# Designing an antibody Fv against a steroid hydroxylase reductase

The target is the 3-ketosteroid-9-alpha-hydroxylase reductase subunit from Actinomycetes.

Target sequence: MAQPGMVTIHLDRKMVSVPLVPGETLLECARRAGLDPPFNCEAGNCGTCMARLTEGGATMRINDALDDSEVADGYILTCQGIPDTPSITVRYE

Starting Fv, with VH and VL each numbered sequentially: VH: EVQLQQSGAELVKPGSSVKISCKTSGDSFSSYFMNWVKQSHGKSLEWIGNIHTYYGTTRYNQKFKGKATLTVDKSSSTAYIQLNSLTSEDSAVYYCAREMTIKVKLGIIDPEYWGQGTTLTVSS VL: DIVMTQSPASLSASVGDTVTITCRASEFIYKSLTWYQQKQGGSPQLLVYAASKLADAVPSRFSGSGSGTQFSLKINRLQPEDFGTYYCQHLHGNFMAFGGGTKLEIK

Computed backbone of the complex, before any changes:
């Protein structure tokens, strides 16, 4: 594929869209987009990097901070979240 | 219900190459990490590397760079490992293993699955 | 690279015993530690993920604990089907490594 996907990130009333980098976490993507995303955990053990996935899909390898209902509602630990669709939108609180 | 079926045992000569397949059946999802693991007779498990089935991106254990090449065929849900320049030290059982994955919004956890293993014997 | 040091390398026990196997990581890996069981002739099977969470259908007599660099797998009321080899594995970042294994044999 010649065209990468796109990640759209809402943080602090900013909206930034950047090309998706395959295999990059959403937190890494937010940093690459020039944003200052919240973080504290390094392994999926806290909710500080939490955001809401409003468009597209993503997976987590480790989730030790969100309950099942939060994950079903689209909450994601961005330090563990990897996009699995071409277009994805996340919203930090 | 999900199964990872690996190709059959291989007996090959030193210096040759071999390609081992790992076909997934019983699954409607396509986005996961497929790991490959080597186990020499009587020895521990060694991680070779993995491949993301949607993106095709690979990670390799440094020990296996240049020896192993991981690929996927998305349309057939099949992962492959190719081993080049075979020596007797490459004789082992090779496993594929689909990594457990948490699917956001779907509210499901895809469990981990292992293939049955493929025995490779490199003999002159 | 993160090295996983597993002990003991072998362990003899009787049915009904309680056994503990340990795993040490060379670097801090939080709870990113997995335990596998491999019976002779079979593929490895997932027992515990995230240091302490049991995989589906794993009997409650298995329990994992630890975080950081020190981890344990405990098996209560050992059953005949529990004999085999146990491996720890780190799952931190995008890399994996296995411990050397613990062979659990009938006494």
């Amino acid at each position: 594929m010649a065209q990468p996907g796109m990640v759209t990130i809402h943080l602090d009333r900013k909206m930034v869209s950047v090309p998706l980098v395959p295999g990059e976490t959403l937190l890494e993507c937010a940093r690459r987009a020039g944003l200052d995303p919240p973080f504290n955990c390094e392994a999926g053990n806290c909710g500080t990097c939490m955001a809401r996935l409003t468009e597209g899909g993503a997976t987590m390898r480790i989730n030790d901070a969100l309950d099942d209902s939060e994950v079903a509602d689209g909450y994601i630990l961005t330090c563990q979240g990897i996009p699995d669709t071409p277009s994805i939108t996340v919203r930090y609180e | 219900e999900v199964q990872l079926q690996q190709s059959g045992a291989e007996l090959v000569k030193p210096g040759s190459s071999v390609k081992i397949s790992c076909k997934t059946s019983g699954d409607s999802f396509s986005s996961y990490f497929m790991n490959w693991v080597k186990q020499s007779h009587g020895k521990s498990l060694e991680w070779i590397g993995n491949i993301h089935t949607y993106y095709g991106t690979t990670r390799y254990n440094q020990k296996f760079k240049g020896k192993a090449t991981l690929t996927v065929d998305k349309s057939s849900s099949t992962a492959y490992i190719q081993l080049n320049s075979l020596t007797s030290e490459d004789s082992a059982v090779y496993y594929c293993a689909r990594e457990m994955t948490i699917k956001v919004k779907l509210g499901i956890i895809d469990p981990e699955y292992w293939g049955q293993g493929t025995t490779l014997t490199v003999s002159s | 690279d993160i090295v996983m040091t597993q002990s003991p390398a072998s362990l003899s026990a009787s049915v009904g015993d309680t056994v503990t196997i340990t795993c040490r990581a060379s670097e801090f890996i939080y709870k990113s530690l997995t335990w596998y069981q491999q019976k002779q002739g079979g593929s490895p099977q997932l027992l515990v993920y995230a240091a302490s969470k049991l995989a589906d259908a794993v009997p409650s007599r298995f329990s994992g604990s630890g975080s950081g660099t020190q981890f344990s797998l405990k098996i209560n009321r050992l059953q005949p089907e529990d004999f085999g080899t146990y491996y720890c594995q780190h799952l931190h970042g995008n890399f994996m490594a296995f411990g050397g294994g613990t062979k659990l044999e009938i006494k």

All structures and changes in binding here are computed predictions, unconfirmed by measurement.

## Around target Asp64 and Met60

Problem 1. VH Ser31 rests against target Asp84, while VL Lys31 grazes target Asn45 and Asp64. What are the swaps VH Ser31 to Gly and VL Lys31 to Arg likely to do to binding?

Solution. Likely diminish it, so the starting design remains the incumbent. No reliable model of the complex emerges, and this step alone cannot assign blame to either swap.

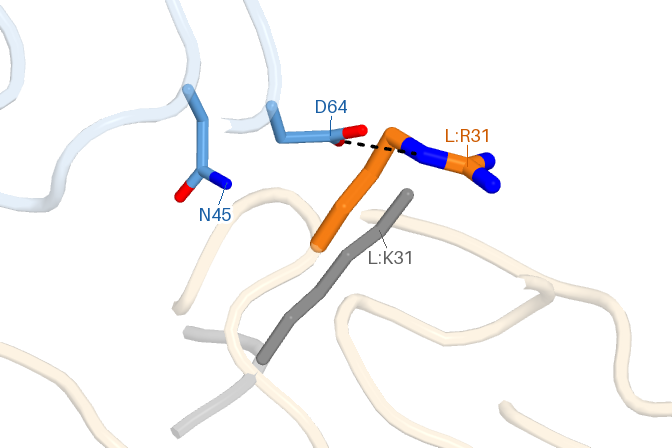
VL Lys31 to Arg, with the old side chain gray, the new one orange, and target Asn45 and Asp64 blue. Throughout, dashed lines are the polar contacts of just the one model drawn; the description keeps to bonds found in a majority of the models.

Problem 2. VH Ile102, in CDR-H3, pairs backbones with target Met60 and packs against Met60 and Asn63. Evaluate VH Ile102 to Val against the incumbent.

Solution. It probably underperforms and is dropped. Its placement is uncertain, but valine is a carbon shorter and may give up some packing.

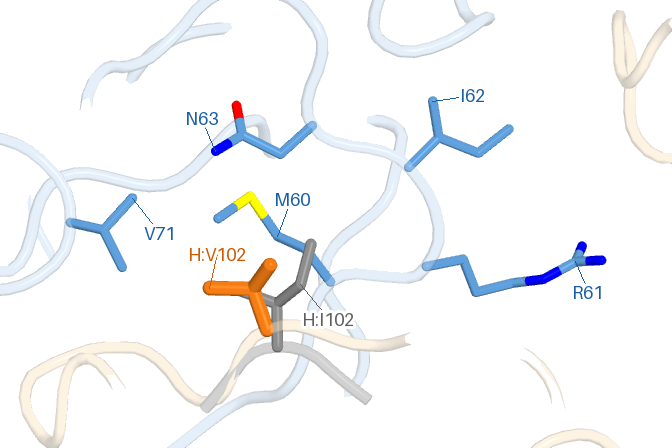
VH Ile102 to Val beside target Met60 and Asn63.

Problem 3. VL Lys31, in CDR-L1, only brushes target Asn45 and Asp64. Does VL Lys31 to Arg alone make the association less stable?

Solution. No, association is predicted to become more stable, and the swap is kept. Arginine lies against target Asp64 and forms a salt bridge, probably because its broad guanidinium group reaches the carboxylate more readily. VH Tyr55 also gains contact with target Gly23. This points to glycine as the liability in step 1.

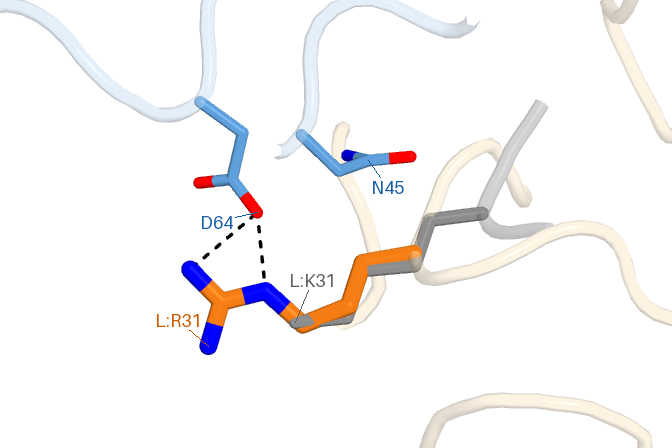
VL Lys31 to Arg near target Asn45 and Asp64.

Problem 4. VH Thr101 contacts target Thr59, and VH Ile102 lies along target Met60 and Asn63. What are VH Thr101 to Val and VH Ile102 to Val likely to do to binding?

Solution. Likely weaken it, so neither is kept. No dependable structure shows why. Shortening VH Ile102 is already unfavorable alone, so the effect of removing the threonine hydroxyl remains unknown.

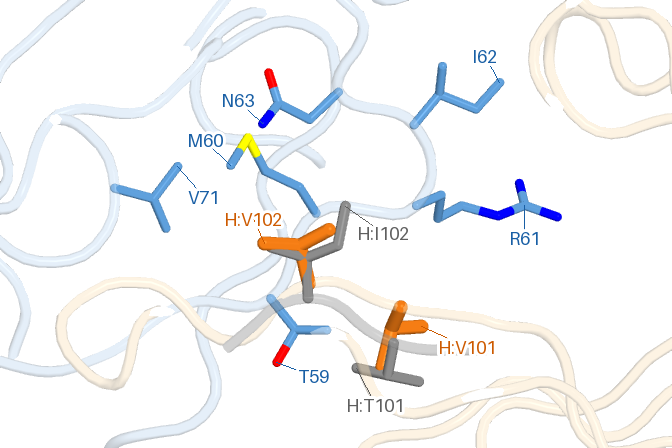
VH Thr101 to Val and Ile102 to Val along target Thr59 to Asn63.

## The aromatic contacts and their neighbors

Problem 5. VH Phe33, in CDR-H1, sits against target Arg61 and Ile82, while VH Gly107, in CDR-H3, skims target Ala72. Evaluate VH Phe33 to Trp with VH Gly107 to Ile.

Solution. The pair probably underperforms by a wide margin and is discarded. The modelled arrangement is unreliable, but tryptophan may crowd its site, or isoleucine may restrict a loop that needs glycine's flexibility.

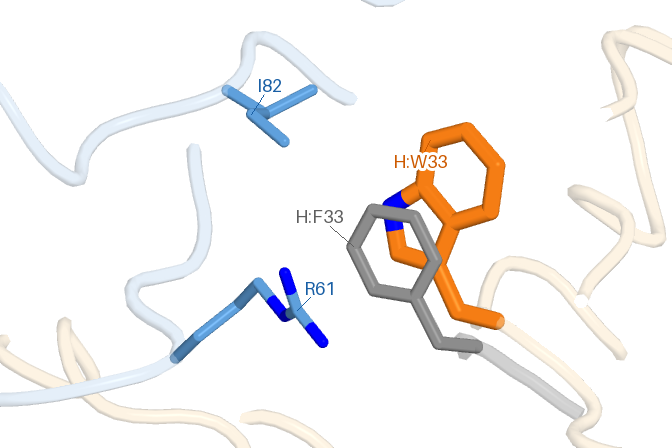
VH Phe33 to Trp, overlaid on the earlier pose, with target Arg61 and Ile82.

Problem 6. In CDR-H2, VH Asn50 grazes target Arg61. VH Tyr55 covers target Leu20, Pro22, Gly23 and Ile82 and hydrogen-bonds to the backbone of target Pro83. Do VH Asn50 to Ser and VH Tyr55 to Phe destabilize the association?

Solution. Yes, predicted stability falls, and the incumbent stays. Phenylalanine lacks the hydroxyl for that hydrogen bond, a plausible cost, although no trustworthy structure confirms it and serine may contribute.

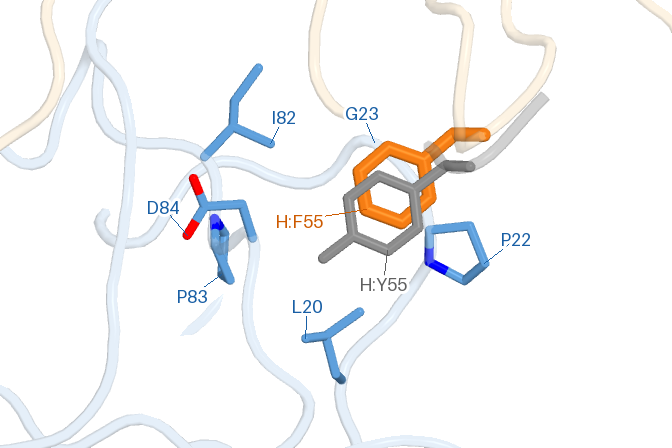
VH Tyr55 to Phe among target Leu20, Pro22, Gly23, Ile82 and Pro83.

Problem 7. VH Gly107 lightly touches target Ala72, and VL Tyr30, in CDR-L1, lies across target Cys41, Ala43 and Asn45. What are VH Gly107 to Ser and VL Tyr30 to Ile likely to do to binding?

Solution. Likely diminish it greatly, so both are dropped. The new contacts are unresolved. Branched isoleucine may fit poorly where a flat ring lies, or the loop may miss its glycine.

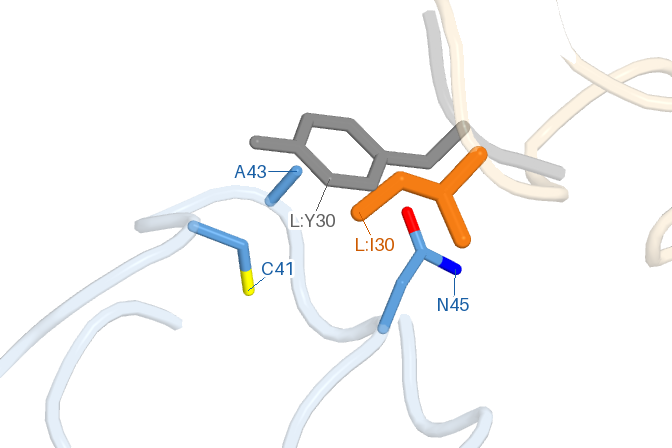
VL Tyr30 to Ile, overlaid on the earlier pose, with target Cys41, Ala43 and Asn45.

Problem 8. VH Tyr54 has no consistent target contact here, VH Thr57 skims target Pro22 and Gly23, and VH Gly107 brushes target Ala72. Evaluate VH Tyr54 to Ile, Thr57 to Leu and Gly107 to Lys together.

Solution. They probably fall far short of the incumbent, which stays. No reliable contacts explain this. Steps 5, 7 and 8 all replace VH Gly107, suggesting that glycine matters, though none isolates it.

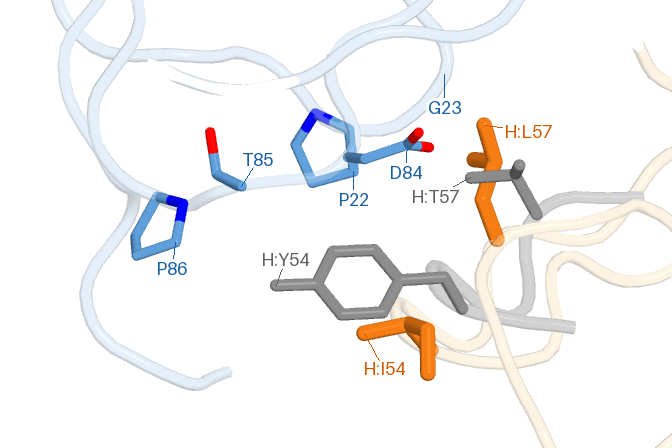
VH Thr57 to Leu and Tyr54 to Ile near target Pro22, Gly23 and Asp84.

Problem 9. VH Ser31 now just reaches target Thr59 and Asp84, and VH His52, in CDR-H2, grazes target Ile82. Do VH Ser31 to Ala and VH His52 to Phe make the association less stable?

Solution. No, computed stability rises, and both carry forward. Alanine nestles against target Asp84, and phenylalanine against target Thr59 and Ile82. Their nonpolar packing may outweigh the losses elsewhere: VH Val104's packing with target Ala58 and VH Lys105's backbone hydrogen bond to target Val71.

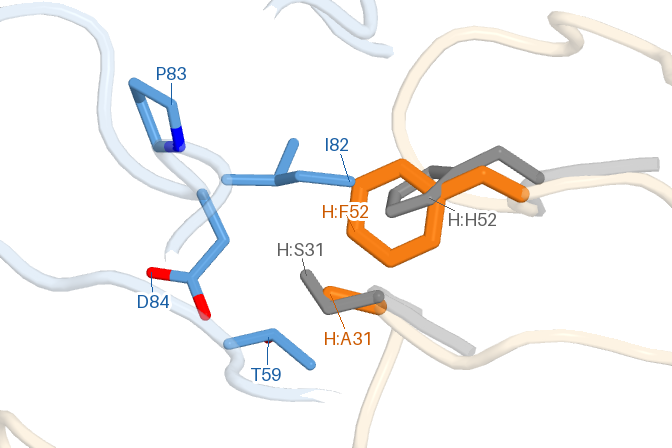
VH His52 to Phe and Ser31 to Ala with target Thr59, Ile82 and Asp84.

## Target Arg61, Asn45 and the CDR-H3 contacts

Problem 10. VH Phe33 contacts target Arg61 and Ile82. Salt bridges join VH Glu99 to target Arg61 and VL Arg31 to target Asp64. What are VH Phe33 to Trp, VH Glu99 to Gln and VL Arg31 to Tyr likely to do to binding?

Solution. Likely reduce it sharply, and none is kept. The complex cannot be modelled with confidence, but neutral replacements cannot form those salt bridges, and tryptophan may add crowding.

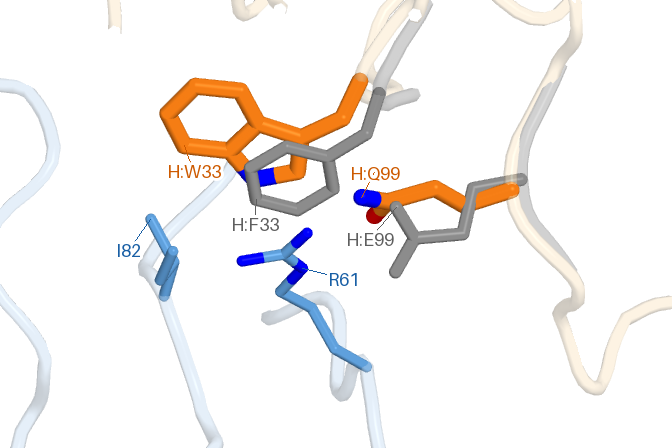
VH Phe33 to Trp and Glu99 to Gln, overlaid on the earlier pose, with target Arg61 and Ile82.

Problem 11. VH Phe33 leans on target Arg61 and Ile82, and VH Lys103 on target Thr59. Evaluate VH Phe33 to Gln with VH Lys103 to Phe.

Solution. This variant probably does much worse and is set aside. Its geometry is uncertain. Every replacement of VH Phe33 accompanies a large predicted loss, hinting at a close fit, although other swaps always come with it.

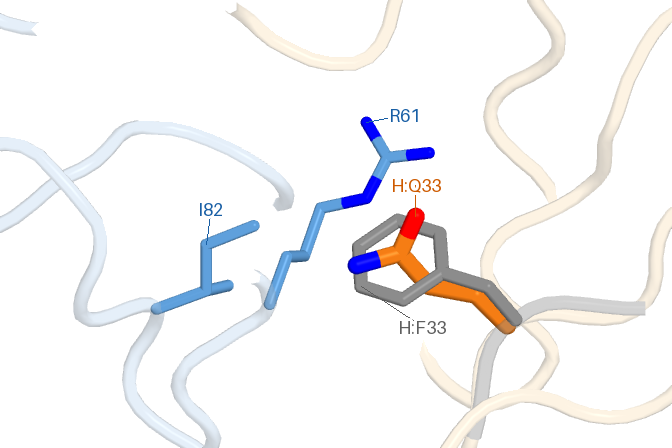
VH Phe33 to Gln, overlaid on the earlier pose, with target Arg61 and Ile82.

Problem 12. VH Lys105, in CDR-H3, rests on target Gly56, and VL Ser32, in CDR-L1, hydrogen-bonds to target Asn45. Do VH Lys105 to Pro and VL Ser32 to Thr destabilize the association?

Solution. No, it is expected to become more stable, and both join the incumbent. Threonine keeps the hydrogen bond and adds packing with target Ile62. Proline lightly brushes target Leu53, Gly56, Gly57, Val71, Ala72 and Gly74, while the VL Gly93 backbone regains a hydrogen bond to target Arg61. The added methyl group, a stiffer loop, or both may help.

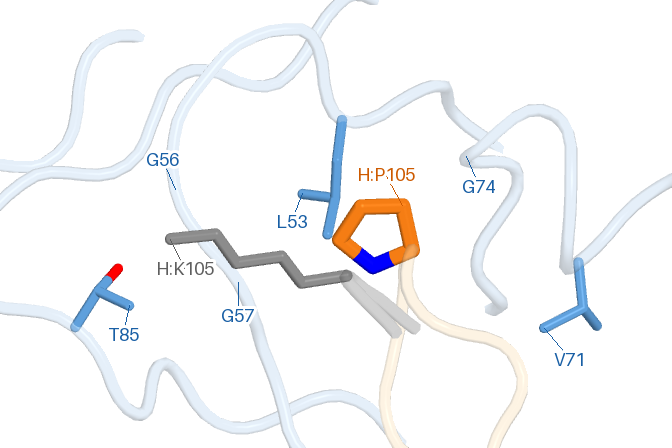
VH Lys105 to Pro near target Leu53, Gly56, Gly57, Val71 and Gly74.

Problem 13. VH Tyr54 now meets target Asp84, and VL Tyr30 covers target Cys41, Ala43 and Asn45. What are VH Tyr54 to Leu and VL Tyr30 to Glu likely to do to binding?

Solution. Likely nothing, so the incumbent stays. Leucine still meets target Asp84, but glutamate retains only target Asn45. VH Ala31 loses packing with target Asp84, VH Tyr55 loses packing with target Pro83, and VL Lys53 loses its salt bridge to target Asp64. These contacts do not explain the tie.

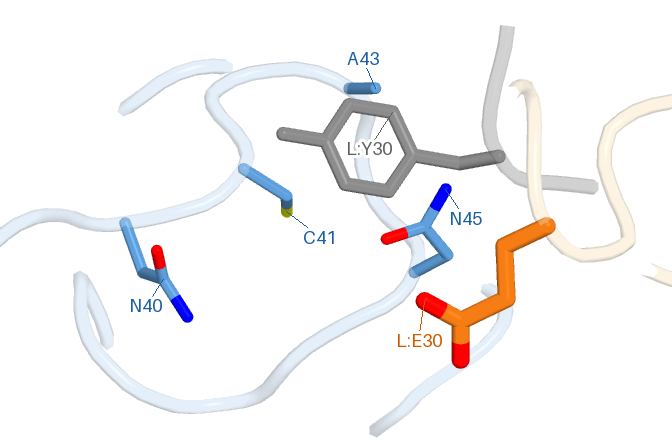
VL Tyr30 to Glu beside target Cys41, Ala43 and Asn45.

Problem 14. VH Glu99, in CDR-H3, pairs with target Arg61, while VL Tyr30 spans target Cys41, Ala43 and Asn45. Evaluate VH Glu99 to Asp with VL Tyr30 to His.

Solution. The variant probably matches the incumbent and is not adopted. Aspartate keeps the salt bridge and packs against target Arg61, and histidine keeps tyrosine's partners. Preserving the charge and a flat ring seems sufficient, although VH Ile102 loses packing with target Asn63, and VH Val104 with target Met60.

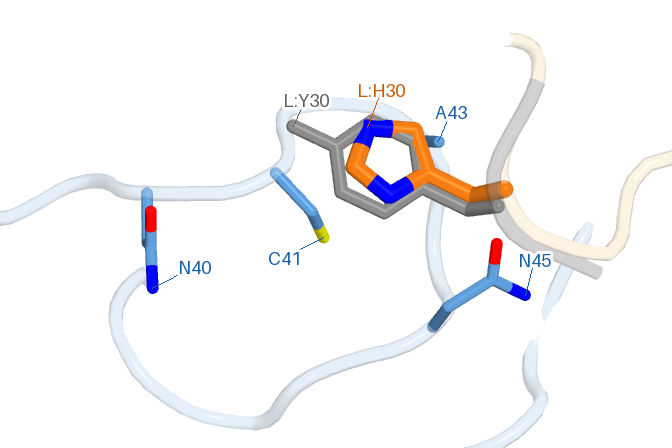
VL Tyr30 to His beside target Cys41, Ala43 and Asn45.

Problem 15. Starting from that same salt bridge and ring packing, do VH Glu99 to Pro and VL Tyr30 to Phe make the association less stable?

Solution. Yes, predicted stability drops steeply, and both are rejected. No credible structure results. Proline is the likelier cause, since it removes the charge and constrains the backbone, whereas VL position 30 accepts glutamate and histidine in other combinations.

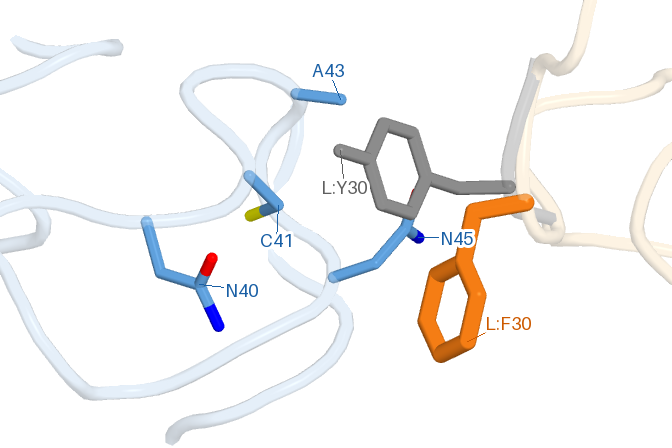
VL Tyr30 to Phe, overlaid on the earlier pose, with target Cys41, Ala43 and Asn45.

Problem 16. VH Ile102 contacts target Met60 and Asn63, VH Leu106 has no persistent target partner, and the backbone of VL Gly93, in CDR-L3, hydrogen-bonds to target Arg61. What are VH Ile102 to Val, VH Leu106 to Thr and VL Gly93 to Asn likely to do to binding?

Solution. Likely enhance it, and all are kept. Asparagine retains the backbone bond and adds hydrogen bonds to target Gln80 and the backbone of target Cys79. Valine keeps the pairing and packing with target Met60 but loses Asn63, and threonine makes no lasting contact. Since valine alone is unfavorable in step 2, asparagine plausibly drives the gain, though threonine may help indirectly.

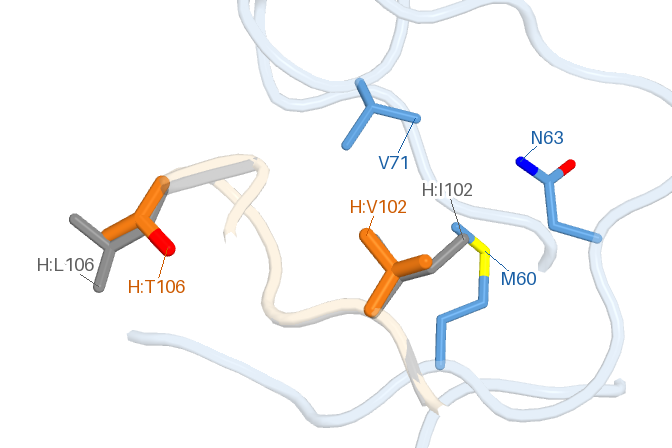
VH Ile102 to Val and Leu106 to Thr with target Met60, Asn63 and Val71.

## The whole interface

The best design comes from step 16 and is predicted to bind far better than the start, through a confidently modelled interface. It carries VH Ala31, Phe52, Val102, Pro105 and Thr106, with VL Arg31, Thr32 and Asn93.

Final sequence: VH: EVQLQQSGAELVKPGSSVKISCKTSGDSFSAYFMNWVKQSHGKSLEWIGNIFTYYGTTRYNQKFKGKATLTVDKSSSTAYIQLNSLTSEDSAVYYCAREMTVKVPTGIIDPEYWGQGTTLTVSS VL: DIVMTQSPASLSASVGDTVTITCRASEFIYRTLTWYQQKQGGSPQLLVYAASKLADAVPSRFSGSGSGTQFSLKINRLQPEDFGTYYCQHLHNNFMAFGGGTKLEIK

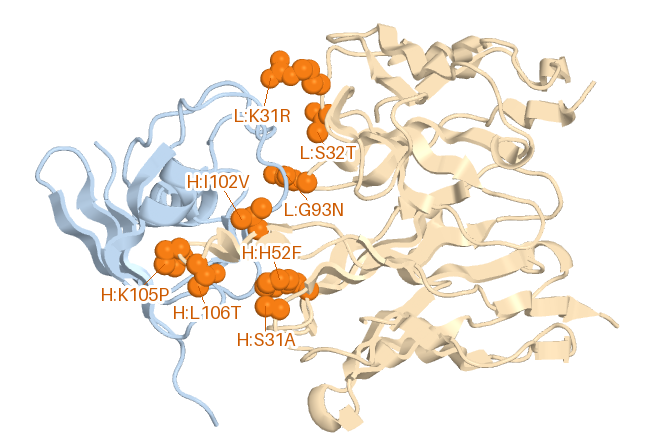
The final complex, with the target pale blue, the binder pale orange, and side chains that differ from the start as orange spheres.

The predictions favor complementary charges: an acid at VH 99 for target Arg61, and arginine at VL 31, alongside VL Lys53, for target Asp64. CDR-H3 pairs backbones with target Met60 and Ala58 through VH 102 and 104, both holding branched nonpolar side chains. Phenylalanines at VH 33 and 52 cover target Ile82, while VH Tyr55 offers a ring and a hydroxyl near target Pro83.

In combination with other swaps, the predictions also favor alanine at VH 31, proline at VH 105, threonine at VL 32 against target Ile62, and asparagine at VL 93 reaching target Cys79 and Gln80. VH 54 and VL 30 appear to allow some variation.

They disfavor glycine at VH 31 and shortening VH Ile102 alone. Judging from combined swaps, they also argue against neutralizing VH Glu99, removing the VH Tyr55 hydroxyl, and replacing VH Phe33 or VH Gly107.